# Exploring substitutions in a minibinder against a YtkA-like protein

The target is a YtkA-like domain-containing protein from Pseudidiomarina.

Target sequence: MKISYPFLPYLTFIHKKSRVFSLLLLASLSISCRPDTAQHFATEKIDLHQEKVVLWLPPQPLPVEKQIPLRLQLPAGVTPELSELGGESMYMGVSPVQWQQGDEGEWHAQLYLGACTEHQMTWRLTIPLATQGDLPASVSATFSSEAN

Starting binder sequence: GEFERIYEEAYDFLLSKGISEDEVREFISKYKSEKPFFLYLFFLNILLFLRKKGVSVSAEEVYELAKKALSERLFKRFKRQFPFIRDAYERLYQ

All structures here, and every gain, loss or lack of change in binding, are computed rather than measured.

## Phe38 to Pro

The starting binder is the first parent, and changing its loop residue Phe38 to Pro lowers predicted affinity. Phenylalanine rests against the target's Met92, Ala115, Cys116 and Met121, whereas proline reaches only Gly114 and Cys116. Elsewhere, binder Tyr40 gains a hydrogen bond to the backbone of target Tyr112, and binder Arg77 loses its salt bridge to target Glu65. Proline may constrain the loop, and its side chain has no polar group to compensate for the lost packing. The parent is kept.

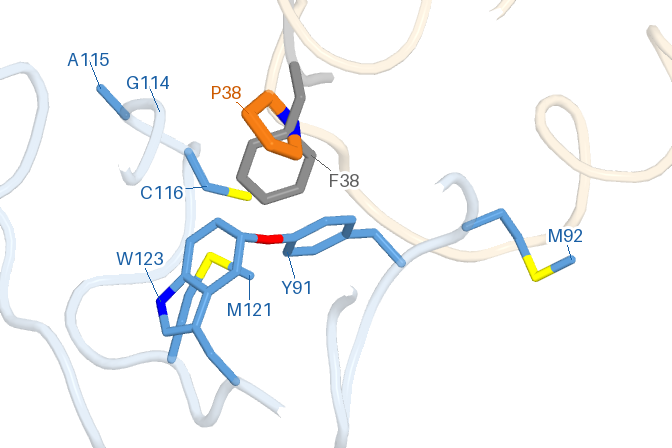
Phe38 (gray) to Pro (orange), with target residues in blue, including Met92, Gly114, Cys116 and Met121. Here and below, any dashes link polar atoms that lie close in one sampled model; the text counts only contacts that most of the models share.

## Leu44 to Phe

With Leu44 to Phe, in helix 3, the binder is predicted to bind more weakly. Leucine lies against Ser95 on a target strand, while the mutant's ring meets neighboring Pro96 instead. Both side chains are hydrophobic, so the cost probably comes from size or shape. Leu44 stays.

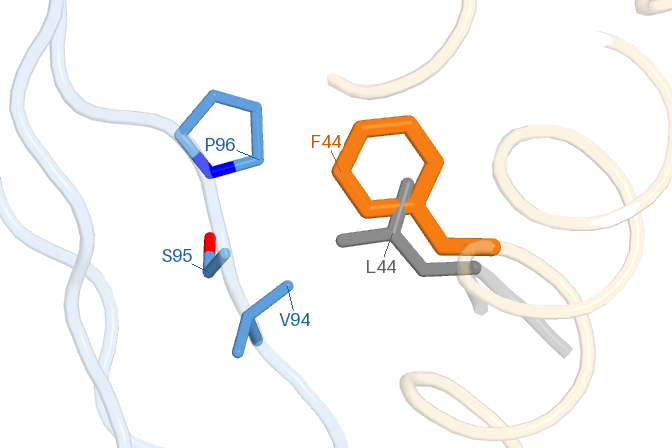
Leu44 to Phe beside target Val94, Ser95 and Pro96.

## Phe84 to Leu

Phe84 to Leu, in helix 5, underperforms the parent in silico. The aromatic ring contacts target Gln67 and Tyr112, and leucine retains only Tyr112. A broad, flat side chain seems better able to span this patch. New packing between binder Pro36 and target Met121 does not rescue the mutant, which is set aside.

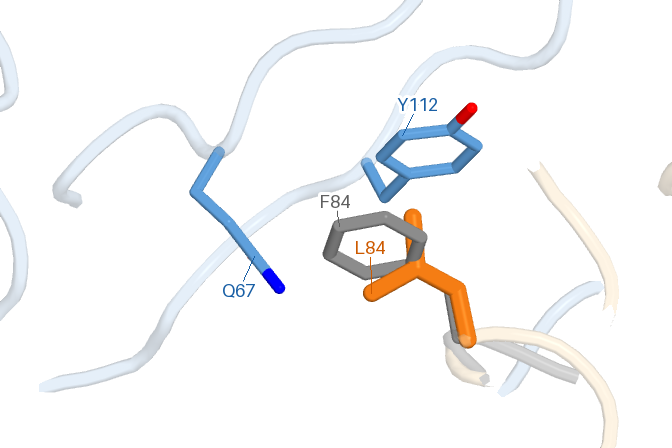
Phe84 to Leu with target Gln67 and Tyr112.

## Tyr40 to Ile

Changing Tyr40 to Ile in helix 3 makes predicted affinity far lower. The parent's tyrosine lies against target Tyr112 and Gly114, but the mutant cannot be placed reliably on the target, so its contacts are unknown. Glycine leaves the target backbone accessible to a flat ring, a fit that branched isoleucine may be unable to copy. Tyr40 is retained.

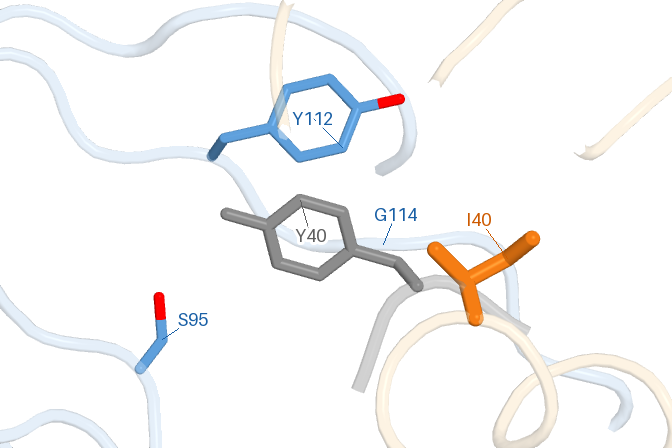
Tyr40 to Ile, overlaid on the parent's pose, near target Ser95, Tyr112 and Gly114.

## Arg77 to Lys

Arg77 to Lys, in helix 5, leaves predicted affinity about the same. Arginine forms a salt bridge with target Glu65, while lysine, despite its matching charge, makes no persistent contact with the target. This suggests that the bridge contributes little, perhaps because water solvates the separated charges well. The parent is unchanged.

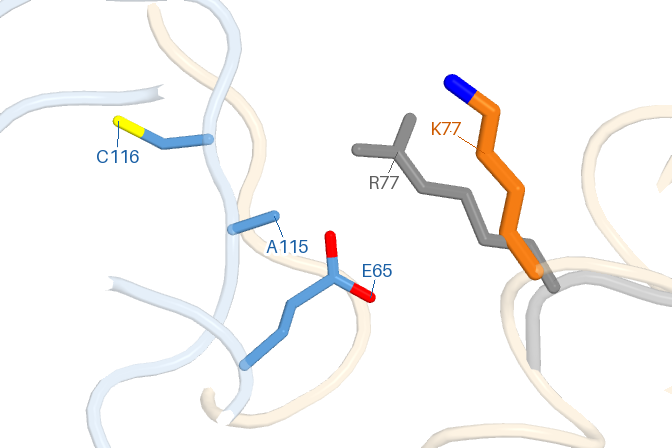
Arg77 to Lys near target Glu65, Ala115 and Cys116.

## Phe84 to Trp

The helix 5 substitution Phe84 to Trp is predicted to diminish binding. Tryptophan touches target Gln67 and Tyr112 just as phenylalanine does, so the contacts do not explain the loss. Taken with the leucine mutant, it hints at a site suited to phenylalanine's particular dimensions, and Phe84 remains.

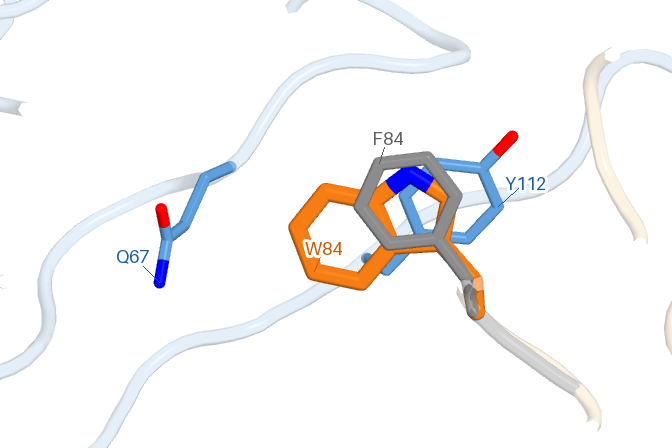
Phe84 to Trp beside target Gln67 and Tyr112, with the parent overlaid on the mutant's pose.

## Tyr40 to Gly

The Tyr40 to Gly mutant is predicted to bind far more weakly and is discarded. It lacks the ring that covers target Tyr112 and Gly114, and no dependable bound arrangement emerges. Glycine may also loosen helix 3, but the similar result with isoleucine points to the missing tyrosine side chain as the shared cause.

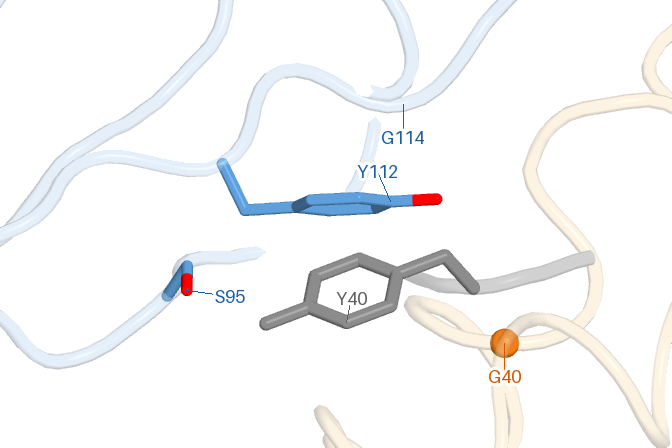
Tyr40 to Gly with target Ser95, Tyr112 and Gly114.

## Arg91 to Lys

Arg91 to Lys, in helix 5, performs much like the parent in silico. Either side chain only grazes target Gln98, so this exchange of positive residues at the edge of the interface probably has little to disturb. Arg91 is kept.

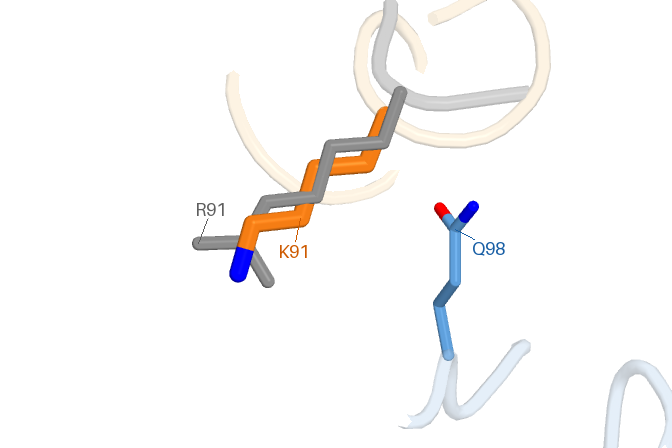
Arg91 to Lys next to target Gln98.

## Asn45 to Thr

In helix 3, Asn45 to Thr is predicted to diminish binding sharply. Asparagine sits against target Gly93 and hydrogen bonds to the backbone of Val94, while the mutant's position on the target is uncertain. Threonine is also polar, but its shorter, branched side chain may not reach that backbone. The substitution is dropped.

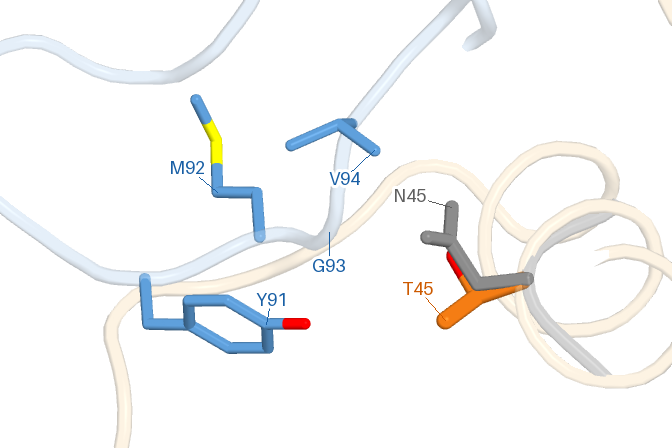
Asn45 to Thr, superimposed on the parent's pose, near target Gly93 and Val94.

## Asn45 to Ile

When the substitution is Asn45 to Ile, predicted affinity is again far lower. The complex cannot be modelled with confidence. Isoleucine is roughly as large as asparagine, yet its side chain cannot hydrogen bond to target Val94. Covering a polar backbone group without giving it a partner is generally costly, which may apply here. The parent stands.

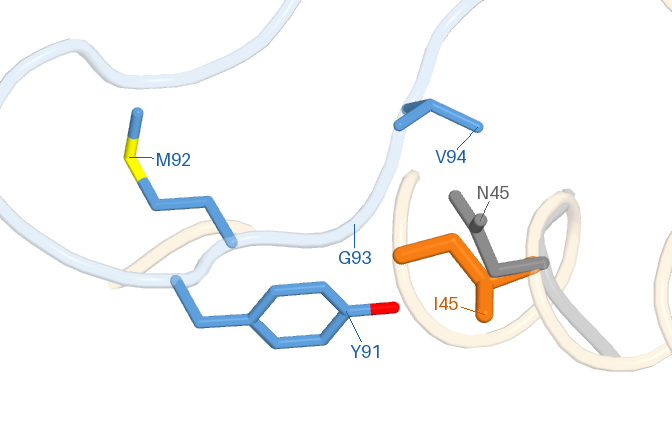
Asn45 to Ile, placed in the parent's pose, beside target Met92, Gly93 and Val94.

## Asn45 to Phe

Asn45 to Phe underperforms by a wide margin in silico. A bulky ring replaces the amide that meets target Gly93 and Val94, and no trustworthy binding mode results. Small polar, aliphatic and aromatic replacements all fare badly, suggesting that this site depends on asparagine's hydrogen bonding geometry. Asn45 stays.

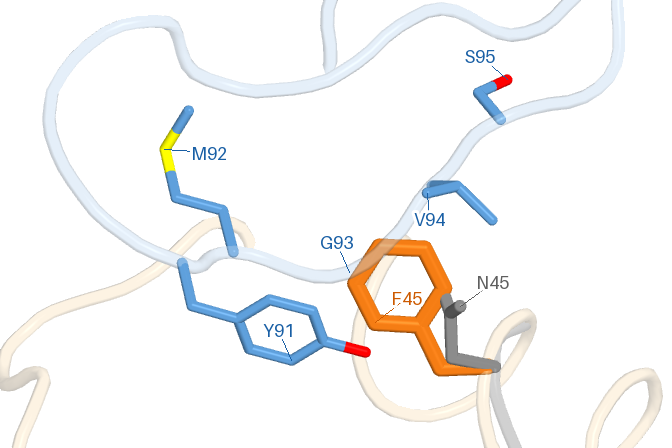
Asn45 to Phe, overlaid on the parent's pose, near target Gly93, Val94 and Ser95.

## Ala88 to Lys

With Ala88 to Lys, in helix 5, predicted affinity is higher. Alanine scarcely reaches target Pro96, whereas lysine lies against it and hydrogen bonds to its backbone. A long hydrocarbon stem ending in an amino group plausibly suits both the proline ring and its carbonyl.

Packing also appears between binder Leu48 and target Pro96, binder Arg77 and target Ala115, and binder Leu92 and target Gln98, so the benefit may be spread across the interface. This mutant becomes the parent.

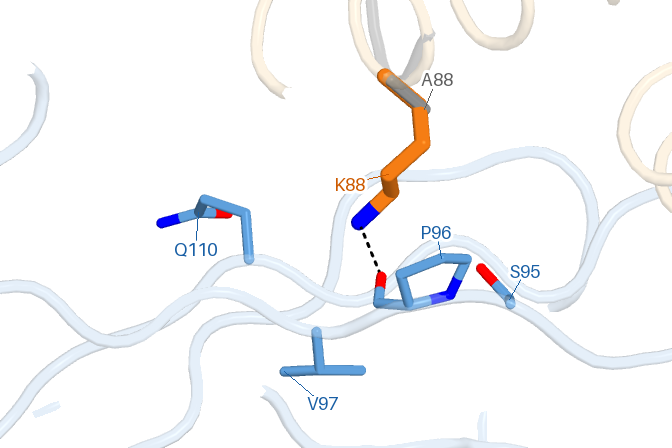
Ala88 to Lys near target Ser95, Pro96 and Val97, with the earlier binder overlaid on the mutant's pose.

## Tyr31 to Phe

On the parent carrying Lys88, the loop substitution Tyr31 to Phe has no appreciable effect on predicted binding. Both rings nestle against target Tyr91, Met92 and Gly93. The ring therefore seems to supply the contact, with the hydroxyl dispensable. The substitution is not carried forward.

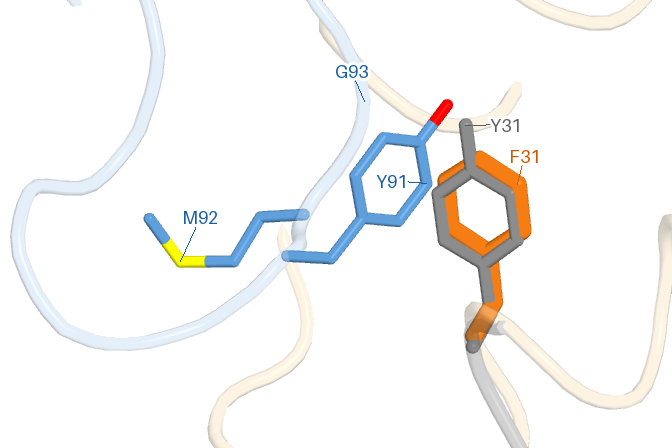
Tyr31 to Phe against target Tyr91, Met92 and Gly93.

## Lys30 to Arg

The Lys30 to Arg mutant, altered in helix 2, is predicted to bind about as tightly as the parent. Either long, positive side chain can lie against target Tyr91. Binder Arg77 meanwhile loses its salt bridge to target Glu65 and its packing with Ala115, another sign that these may matter little. Lys30 is retained.

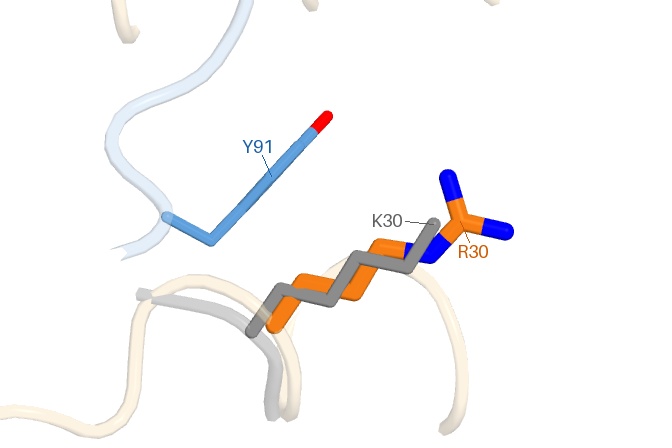
Lys30 to Arg beside target Tyr91.

## Phe38 to Asn

Phe38 to Asn is predicted to boost binding greatly. In the current parent, this loop phenylalanine contacts target Met92, Cys116, Met121 and Trp123. Asparagine keeps Met92 and Cys116 and adds a hydrogen bond to the backbone of target Leu113. Binder Pro36 now meets target Met92 and Met121, and binder Phe3 reaches target Thr117. Binder Lys88 stops packing against target Pro96 but keeps its hydrogen bond.

The likely lesson is that a patch lined with hydrophobic side chains can still offer polar backbone. A compact amide can pair with it, as the side chains of phenylalanine and proline cannot, while a neighbor takes over some of the packing. This mutant is the new parent.

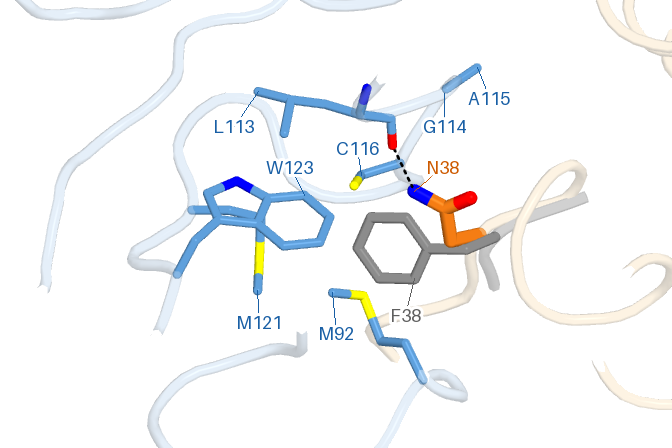
Phe38 to Asn among target Met92, Leu113, Cys116, Met121 and Trp123.

## Lys88 to Tyr

Lys88 to Tyr, in helix 5, gives lower predicted affinity than the parent carrying Asn38 and Lys88. Lysine hydrogen bonds to the backbone of target Pro96. Tyrosine bonds to the backbones of both Pro96 and Val97 and also leans on Pro96. Binder Asn38 gains a hydrogen bond to the backbone of target Ala115 while losing its packing with Cys116. These contacts do not readily explain the decline, and the parent is kept.

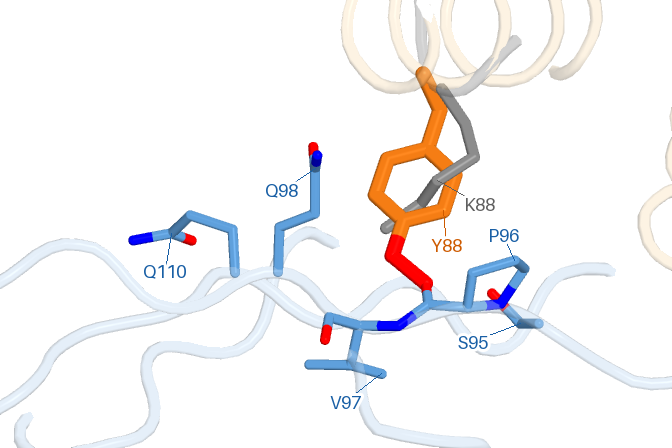
Lys88 to Tyr near target Pro96, Val97 and Gln98.

## Leu92 to Arg

After Leu92 to Arg, near the end of helix 5, the binder is predicted to bind much more weakly. Leucine rests on target Pro96 and Gln98, while the mutant has no reliably modelled position. A long, charged side chain is probably a poor replacement for compact hydrophobic packing against the proline ring. Leu92 remains.

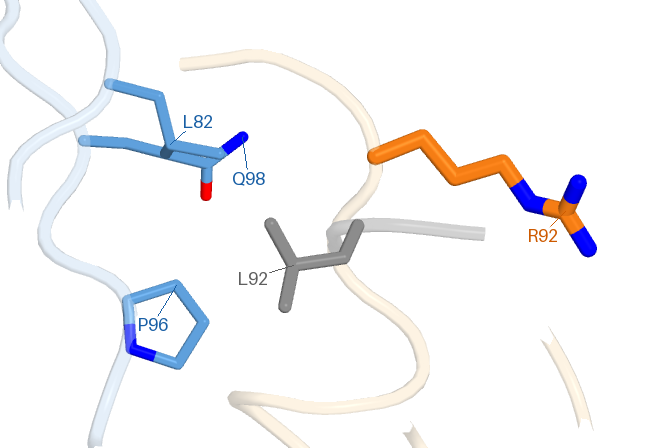
Leu92 to Arg, superimposed on the parent's pose, near target Leu82, Pro96 and Gln98.

## Arg77 to Gln

Arg77 to Gln, in helix 5, is roughly neutral in silico. Arginine pairs with target Glu65 and touches Ala115, whereas glutamine holds no lasting target contact. Binder Phe3 also loses contact with target Thr117, and the backbone hydrogen bond between binder Leu39 and target Ala115 disappears. Even the positive charge at this position appears optional. The parent is retained.

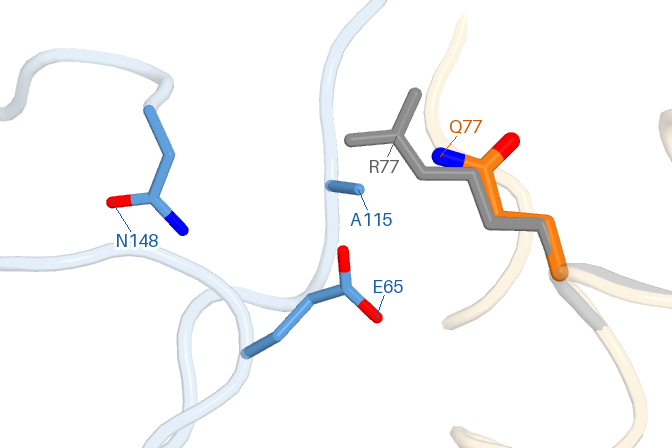
Arg77 to Gln with target Glu65, Ala115 and Asn148.

## The resulting design

The best design combines Ala88 to Lys with Phe38 to Asn, and its predicted affinity is far higher than that of the starting binder. Its interface is modelled with confidence.

Final binder sequence: GEFERIYEEAYDFLLSKGISEDEVREFISKYKSEKPFNLYLFFLNILLFLRKKGVSVSAEEVYELAKKALSERLFKRFKRQFPFIRDKYERLYQ

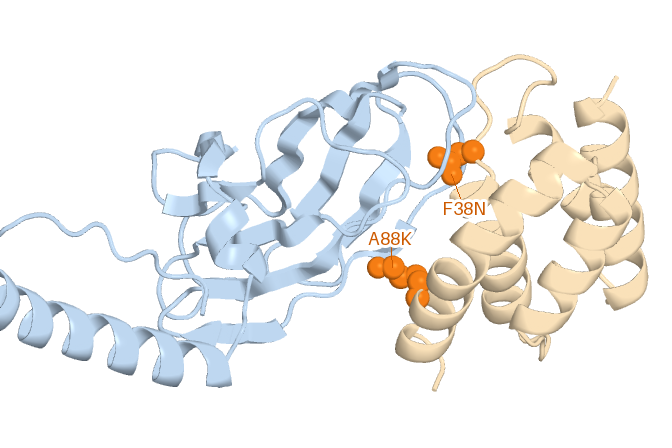
The final complex, with the target in pale blue, the binder in pale orange, and the substituted Asn38 and Lys88 side chains as orange spheres.

## What this target wants from a binder

The predictions favor a binder that pairs polar side chains with the target's accessible backbone. Binder Asn38 bonds to target Leu113, binder Asn45 to target Val94, and binder Lys88 to target Pro96. Compact amides are preferred at positions 38 and 45, and a long, flexible donor at 88.

Around these bonds, the predictions favor closely fitted packing. Keep the rings of binder Tyr40 and Phe84 against target Tyr112, binder Leu44 against target Ser95, and binder Leu92 against target Pro96 and Gln98. Conservative substitutions appear tolerated at binder positions 30, 31 and 91, and the salt bridge from position 77 seems dispensable.

The largest predicted losses come from replacing Tyr40 or Asn45 and from putting arginine at position 92. The models also disfavor proline at 38, phenylalanine at 44, leucine or tryptophan at 84, and tyrosine at 88. For this target, a well-placed hydrogen bond to the backbone appears more useful than added aromatic bulk.